User: The target is a GOLD domain-containing protein from Leeuwenhoekiella: MKIKTLFLIFSAFIAFSCDSISKTTTEESEECIKIETAYVSEVTGELEIEAGSTLDLTVSFPVMSGCGRFNEFKESVSGKTITIEVEAIYEGCICTMDIPIRTTTYAFKPSEKGDYTLKFKSSDSDYIEKTITVN

The starting binder is a nanobody: QWQLVESGGGLVQAGGSLRLSCTASGFTFRKYMMGWYRQTAGNEREWVAFIFTRGTILYADSVKGRFTISRDNAKNTVYLQMNSLKPEDTAVYYCAARFTGPGSEPHWGQGTPVTVSS

Folding the sequences together gives this model.
Amino acid sequence: MKIKTLFLIFSAFIAFSCDSISKTTTEESEECIKIETAYVSEVTGELEIEAGSTLDLTVSFPVMSGCGRFNEFKESVSGKTITIEVEAIYEGCICTMDIPIRTTTYAFKPSEKGDYTLKFKSSDSDYIEKTITVN
Amino acid sequence: QWQLVESGGGLVQAGGSLRLSCTASGFTFRKYMMGWYRQTAGNEREWVAFIFTRGTILYADSVKGRFTISRDNAKNTVYLQMNSLKPEDTAVYYCAARFTGPGSEPHWGQGTPVTVSS
Repeated sequence: MKIKTLFLIFSAFIAFSCDSISKTTTEESEECIKIETAYVSEVTGELEIEAGSTLDLTVSFPVMSGCGRFNEFKESVSGKTITIEVEAIYEGCICTMDIPIRTTTYAFKPSEKGDYTLKFKSSDSDYIEKTITVN
Repeated sequence: QWQLVESGGGLVQAGGSLRLSCTASGFTFRKYMMGWYRQTAGNEREWVAFIFTRGTILYADSVKGRFTISRDNAKNTVYLQMNSLKPEDTAVYYCAARFTGPGSEPHWGQGTPVTVSS
């Protein structure tokens, strides 16, 4: 009686679910996927645009291995100041230990006139700032 | 026409220190990110440390806390201070210059050998 109850309450389902989950999650060591902030090394493009138009800025950033590539921009907006981080994704278990420079396009499409400050994270504490005049 | 000249390599005991120097000519030094790669026999060249035009610094995980990169734009020189050296740090060390714009190819030095004996 008690042994059968302990076996059911053993939460064998939970413990074995953990074991099953562990077997299922063994791929985490085999998938070799990492997502990290990349520091912007250069931003180029025009610094003046009409409201309602799109300005394309070329953003250069190093990645830490040959497997690294652009994932997405992370934005934080405060008034006419936009803080931008580049997120890189690394896919692969065998990667060259190089530090190649990647490029991506940041599309800026302001609806209001005025001067915008775009801040591209270039280190833990520093930014590359671009002042864009929107006419 | 550009040139990168490394110096400061040599033989050192484990736990010792070396300072590598790399002097550049033939390009606008302050516009290039500067760094160091290393290569062991039979392996691909791997990056070690980089210092950007605006002073941002990157280190490979294997050298963090032991190596320090710095640059002197007035002397067109990049330095690598290597402390607490291990036998695993034995490699040929290459100075590299990368323009930070899109599609740039690195400029390479000739390399300076470093041997860390146990």

Which part of the target is involved?

Model: The site combines strand residues, including Ser41, Glu42, Pro62, Ile101 and Asp126 to Ile128, with loop residues, including Tyr39, Val63, Met64, Thr96 to Pro100, Ser122 and Ser123. Numbering runs sequentially along each chain and follows no antibody scheme. Every structure and outcome here is computed, with no binding measurements behind it.

User: In which direction does predicted affinity move with F52Y, in the binder's CDR2?

Model: Downward. The edit adds a hydroxyl to an aromatic ring. Neither the starting design nor this variant is placed reliably on the target, so there are no contacts to explain the drop. The start remains the current lead.

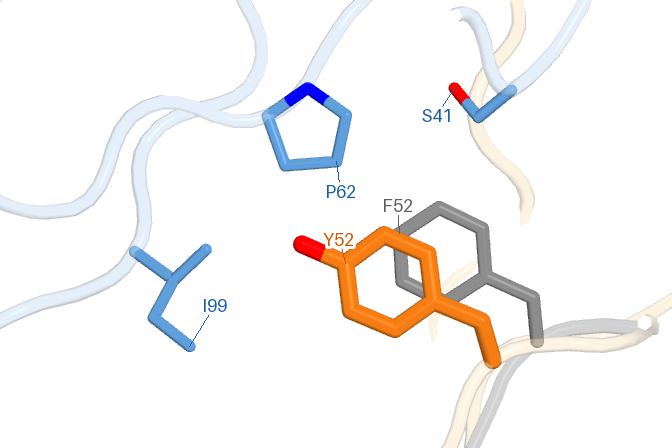
F52Y is shown with the old side chain in gray, the new one in orange, and target Ser41, Pro62 and Ile99 in blue. In every panel, a dashed line is a polar contact in that particular model; the description keeps to bonds found in a majority of the models.

User: Does the F52L variant show enhanced affinity over the current lead?

Model: Yes, greatly enhanced in the prediction. The nanobody now takes a well-defined position, with its Leu52 against target Ser41 and Pro62. A smaller, branched hydrophobic side chain probably fits this strand surface better than a flat ring does. F52L is carried forward.

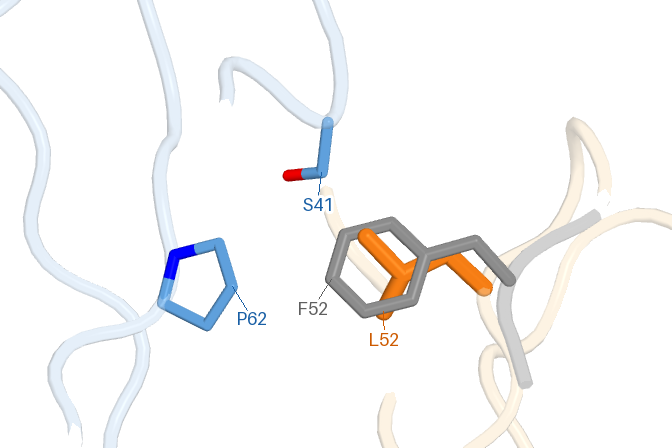
F52L is shown with target Ser41 and Pro62.

User: What does P102N, in CDR3, do to the strength of the complex?

Model: It weakens the modelled complex sharply. Binder Pro102 only grazes target Thr103, yet with asparagine the nanobody has no dependable placement. Proline restricts the backbone, so its contribution may lie in shaping the loop. Pro102 stays.

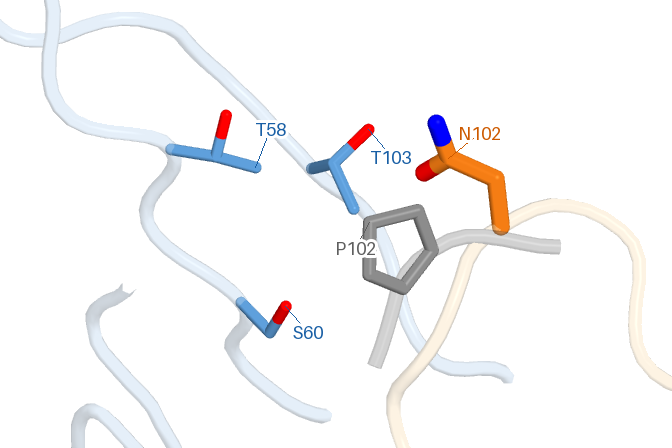
P102N is overlaid on the earlier design's pose, with target Thr58, Ser60 and Thr103.

User: Which way does affinity go with T56Y, in CDR2?

Model: Downward, by the prediction. Binder Thr56 hydrogen-bonds to the backbone of target Ser122 and rests against Ser123. Tyrosine touches target Tyr39 and Ser123 but gives up that bond, while binder Leu52 and Leu58 both lose contact with target Pro62. The larger side chain may push CDR2 out of position. Thr56 is retained.

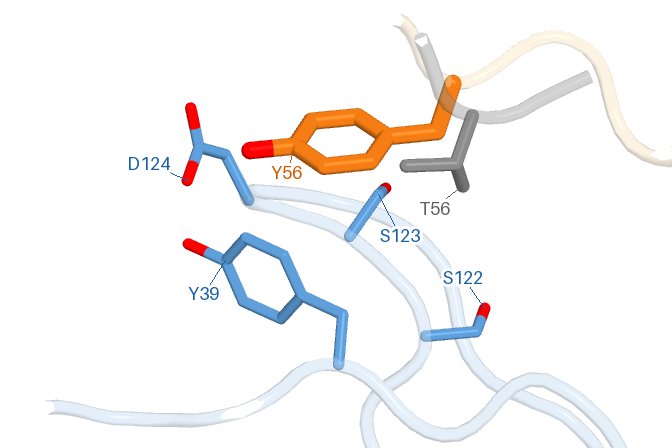
T56Y is shown with target Tyr39, Ser122, Ser123 and Asp124.

User: Does L58W, also in CDR2, enhance affinity?

Model: Yes, predicted affinity is enhanced. Leucine contacts target Tyr39, Pro62, Met64 and Ile99. Tryptophan trades Tyr39 for Val63, laying its broad ring over a hydrophobic patch.

Elsewhere, binder Met33 meets target Pro62, binder Arg54 forms a salt bridge with target Asp126, and the backbone of binder Thr100 hydrogen-bonds to target Ser41. In exchange, binder Trp47 stops packing against target Met64, and binder Thr56 lets go of target Ser122 and Ser123. The gain may reflect this resettling as well as the ring itself. L58W joins the current lead.

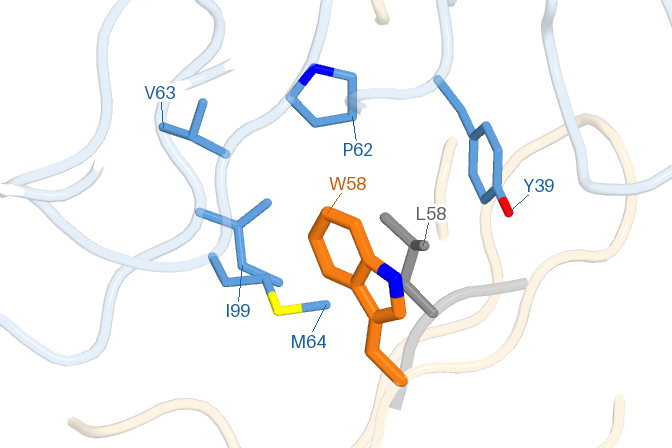
L58W is shown with target Tyr39, Pro62, Val63, Met64 and Ile99.

User: With Trp58 in place, what does L52F do to the complex?

Model: It is predicted to weaken it greatly. The restored phenylalanine touches target Pro62, as leucine does, but binder Met33 loses its contact with that proline. The ring may crowd a spot that leucine can share. Leu52 stays.

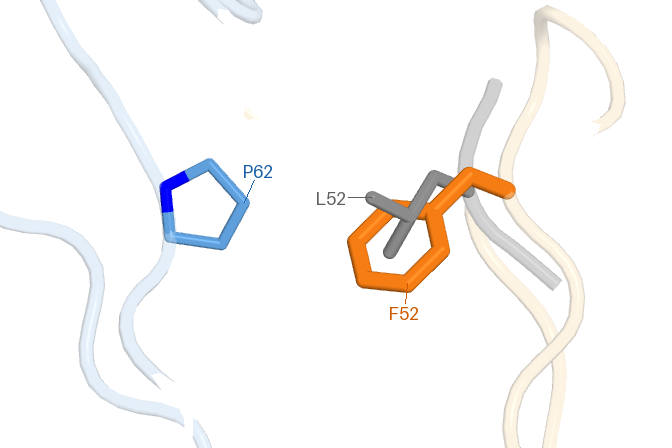
L52F is shown beside target Pro62.

User: Where does affinity move with F99Y, in CDR3?

Model: Nowhere much; predicted affinity stays put. Binder Phe99 only brushes target Glu42 and Ile101, and tyrosine adds a hydrogen bond to Glu42. That bond may do little more than repay the cost of taking both polar groups away from water. The current lead keeps Phe99.

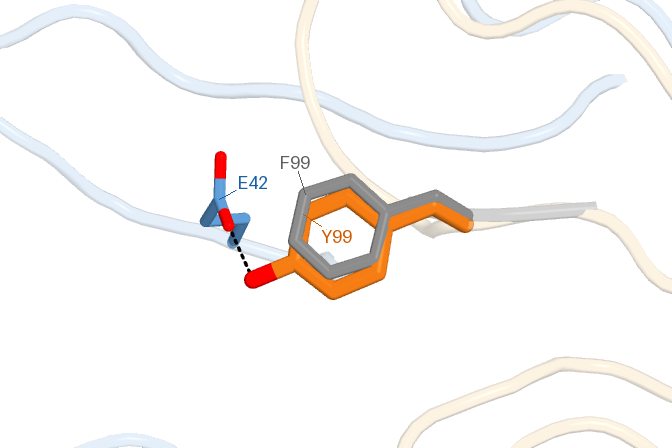
F99Y is shown beside target Glu42.

User: Does R54Y, in CDR2, improve affinity over the current lead?

Model: No, the computed affinity is comparable. Arginine makes a salt bridge with target Asp126, hydrogen-bonds to the backbone of Tyr127 and lies against Ile128. Tyrosine drops both polar links but packs against target Ser122 and Ile128. Ring packing seems to compensate, which suggests the charge is replaceable. Arg54 remains.

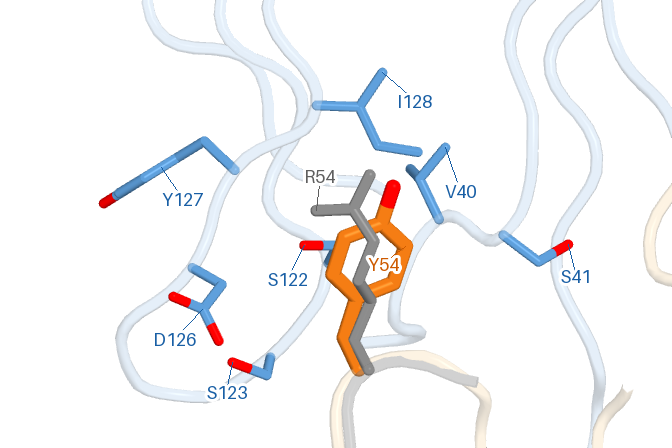
R54Y is shown with nearby target residues, including Ser122, Asp126, Tyr127 and Ile128.

User: How does T56L affect the strength of the complex?

Model: It weakens it substantially in the model. In the current lead, binder Thr56 rests against target Tyr39, and leucine does the same, so the contacts do not explain the loss. Taken with T56Y, the result suggests that this CDR2 position prefers a small polar side chain. The edit is dropped.

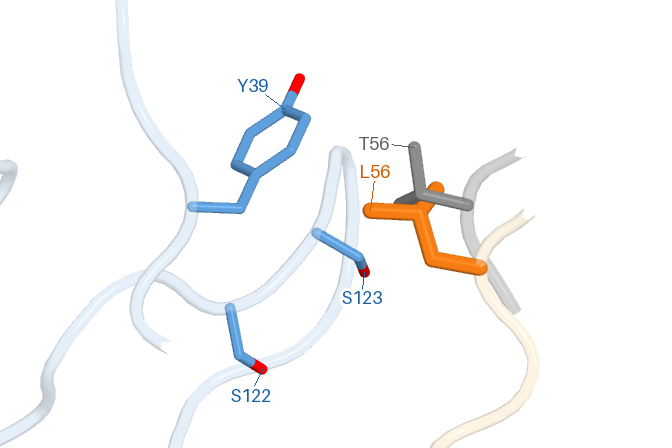
T56L is shown with target Tyr39, Ser122 and Ser123.

User: In which direction does W58F take affinity?

Model: Steeply downward, as modelled. Tryptophan spans target Pro62, Val63, Met64 and Ile99, whereas phenylalanine reaches only Tyr39 and Met64. Binder Trp47 regains its packing with target Met64, and binder Thr56 its bond to the target Ser122 backbone, but these apparently cannot make up for the uncovered patch. Trp58 is kept.

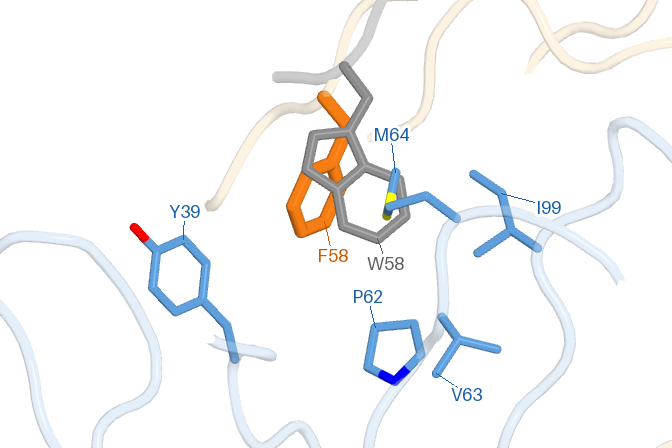
W58F is shown with target Tyr39, Pro62, Val63, Met64 and Ile99.

User: Does the W58Y variant show enhanced affinity?

Model: No, expected affinity is much diminished. Tyrosine contacts target Tyr39, Pro62 and Met64 but misses Val63 and Ile99, and binder Met33 comes away from target Pro62. An aromatic ring alone seems insufficient, and the reach of tryptophan's fused rings probably matters. The current lead is unchanged.

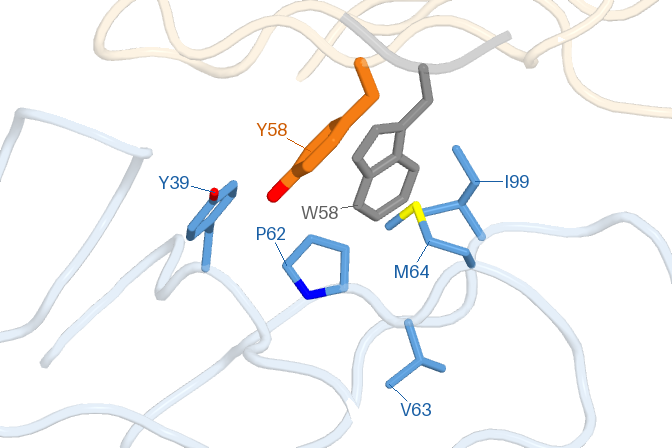
W58Y is shown among target Tyr39, Pro62, Val63, Met64 and Ile99.

User: What does W58T do to the strength of the complex?

Model: It weakens the predicted complex severely. The nanobody no longer settles convincingly on the target, so no new contacts can be assigned. Threonine is presumably too short to bridge target Pro62, Val63, Met64 and Ile99 as tryptophan does. The edit is set aside.

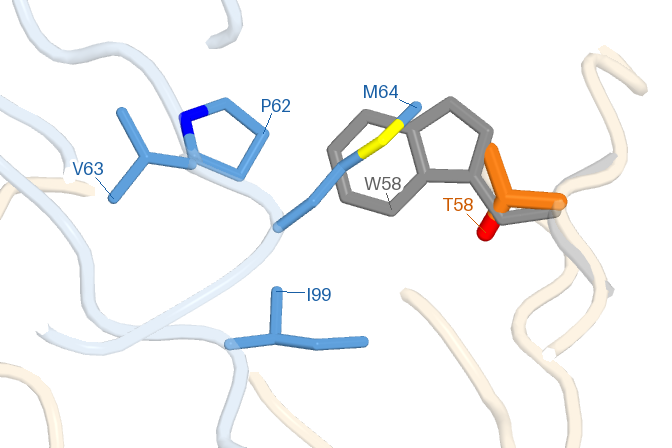
W58T is overlaid on the earlier design's pose, with target Pro62, Val63, Met64 and Ile99.

User: Which way does affinity move with G101Y, in CDR3?

Model: Far downward, according to the prediction. Binder Gly101 lies just within reach of target Glu42, Ser60 and Ile101, and with tyrosine the binding orientation becomes uncertain. There may be no room for a ring, or the loop may need a backbone shape that glycine adopts most easily. Gly101 stays.

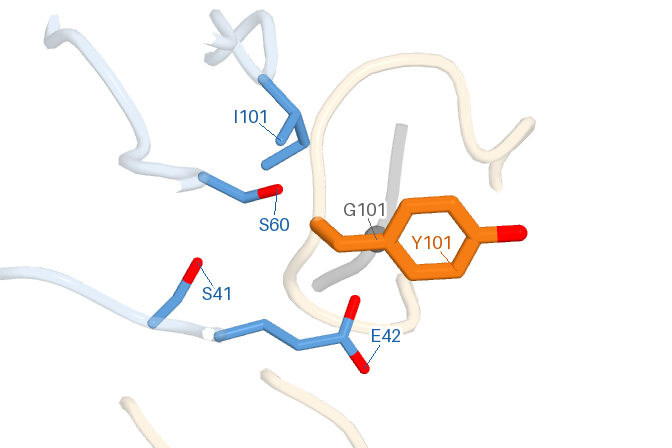
G101Y is overlaid on the earlier design's pose, with target Ser41, Glu42, Ser60 and Ile101.

User: Does W58K give higher affinity than the current lead?

Model: No, modelled affinity is greatly diminished. Of the target patch under tryptophan, lysine keeps only Met64. Binder Trp47 also picks up that methionine, while binder Arg54 loses its bond to the target Tyr127 backbone. A slender, charged chain appears a poor substitute for a wide, largely nonpolar face. Trp58 remains.

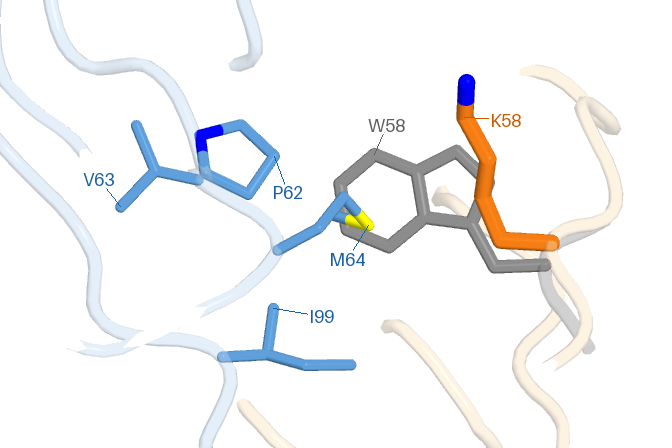
W58K is shown with target Pro62, Val63, Met64 and Ile99.

User: What does T100S, in CDR3, do to the complex?

Model: It is predicted to strengthen it. Like threonine, serine packs against target Ser41 and hydrogen-bonds to it through the binder's backbone, but it adds a hydrogen bond to target Glu42. Removing the methyl group may free the hydroxyl to turn toward the carboxylate. T100S becomes part of the current lead.

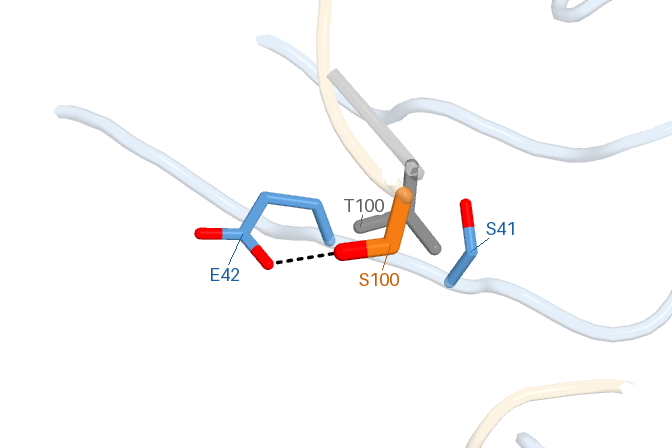
T100S is shown with target Ser41 and Glu42.

User: With Ser100 present, where does L52F move affinity in this round?

Model: Sharply downward in the prediction. Both side chains contact target Pro62, and binder Trp47 gains packing with target Met64, so the contacts offer no clear cause. The result agrees with the earlier rounds in favoring leucine over an aromatic ring here. Leu52 is retained.

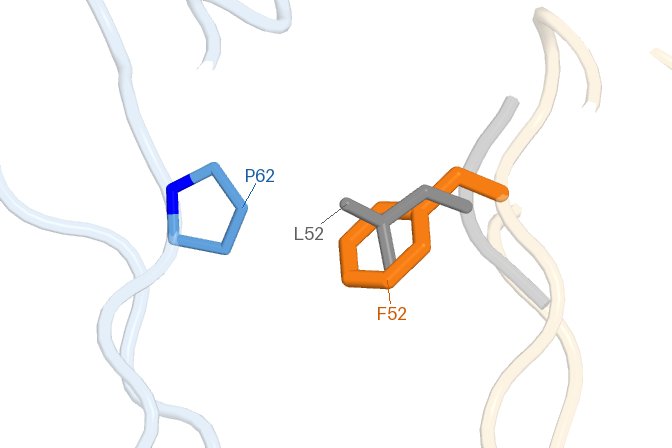
L52F is shown next to target Pro62.

User: Does the R54L variant show enhanced affinity?

Model: No, computed affinity is heavily diminished. Leucine loses arginine's links to target Asp126 and Tyr127 and only skims Ser122, Asp126 and Ile128. The nanobody shifts, breaking the hydrogen bonds from binder Tyr37 to the target Ile99 backbone and from binder Ser100 to target Glu42. Since tyrosine is tolerated here, leucine's shortcoming may be reach more than charge. Arg54 stays.

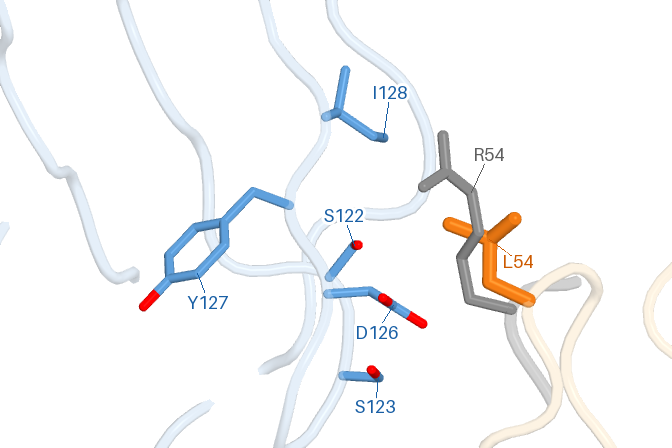
R54L is shown with target Ser122, Ser123, Asp126, Tyr127 and Ile128.

User: What effect does F99V have on the strength of the complex?

Model: It weakens the modelled complex. Either side chain makes only glancing contact with target Ile101, but with valine, binder Tyr37 loses its bond to the target Ile99 backbone and binder Ser100 its bond to target Glu42. Phenylalanine and tyrosine perform alike here, so an aromatic ring may help support CDR3. The edit is not kept.

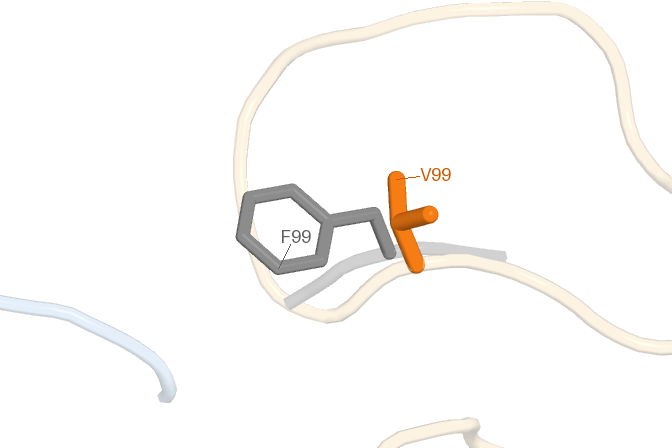
F99V is shown in close-up, with no target residue near enough to be drawn.

User: Which design ranks highest overall?

Model: The one carrying F52L, L58W and T100S. It is predicted to bind far better than the start, with a confidently modelled interface.

Its sequence is: QWQLVESGGGLVQAGGSLRLSCTASGFTFRKYMMGWYRQTAGNEREWVAFILTRGTIWYADSVKGRFTISRDNAKNTVYLQMNSLKPEDTAVYYCAARFSGPGSEPHWGQGTPVTVSS

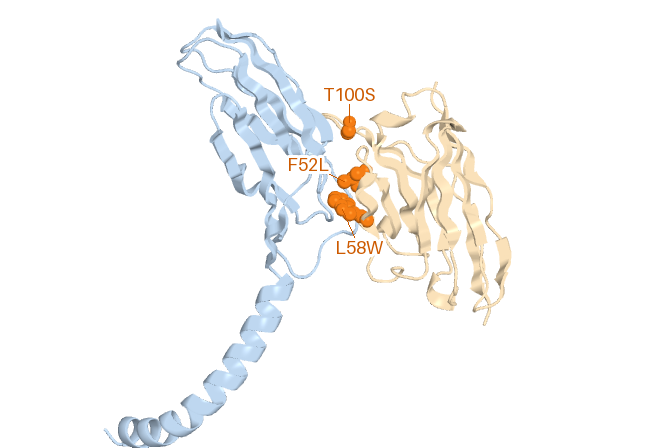
The whole complex is shown with the target in pale blue, the binder in pale orange, and the side chains that differ from the start as orange spheres.

User: What does this target want from a binder?

Model: The predictions favor broad hydrophobic cover of target Pro62, Val63, Met64 and Ile99. Among the variants tried, binder Trp58 supplies it best, with Leu52 and Met33 sharing target Pro62 and binder Phe50 lying against target Ile99.

The target's Met97 to Ile99 stretch is also held by binder framework residues Tyr37, Glu46 and Trp47, and by CDR3 Arg98, which forms a salt bridge with target Asp98. Like Met33 and Phe50, these binder residues are never edited, so their importance is inferred from contacts alone.

Around that core, the predictions favor a long side chain at binder position 54, arginine or tyrosine, to reach target Ile128. They also favor a small threonine at 56, an aromatic ring at 99, and a serine at 100 that engages target Ser41 and Glu42. They argue against aromatic rings at binder position 52, leucine at 54, bulk at 56, smaller or charged replacements for Trp58, valine at 99, and swapping Gly101 for tyrosine or Pro102 for asparagine, however lightly those CDR3 residues touch the target.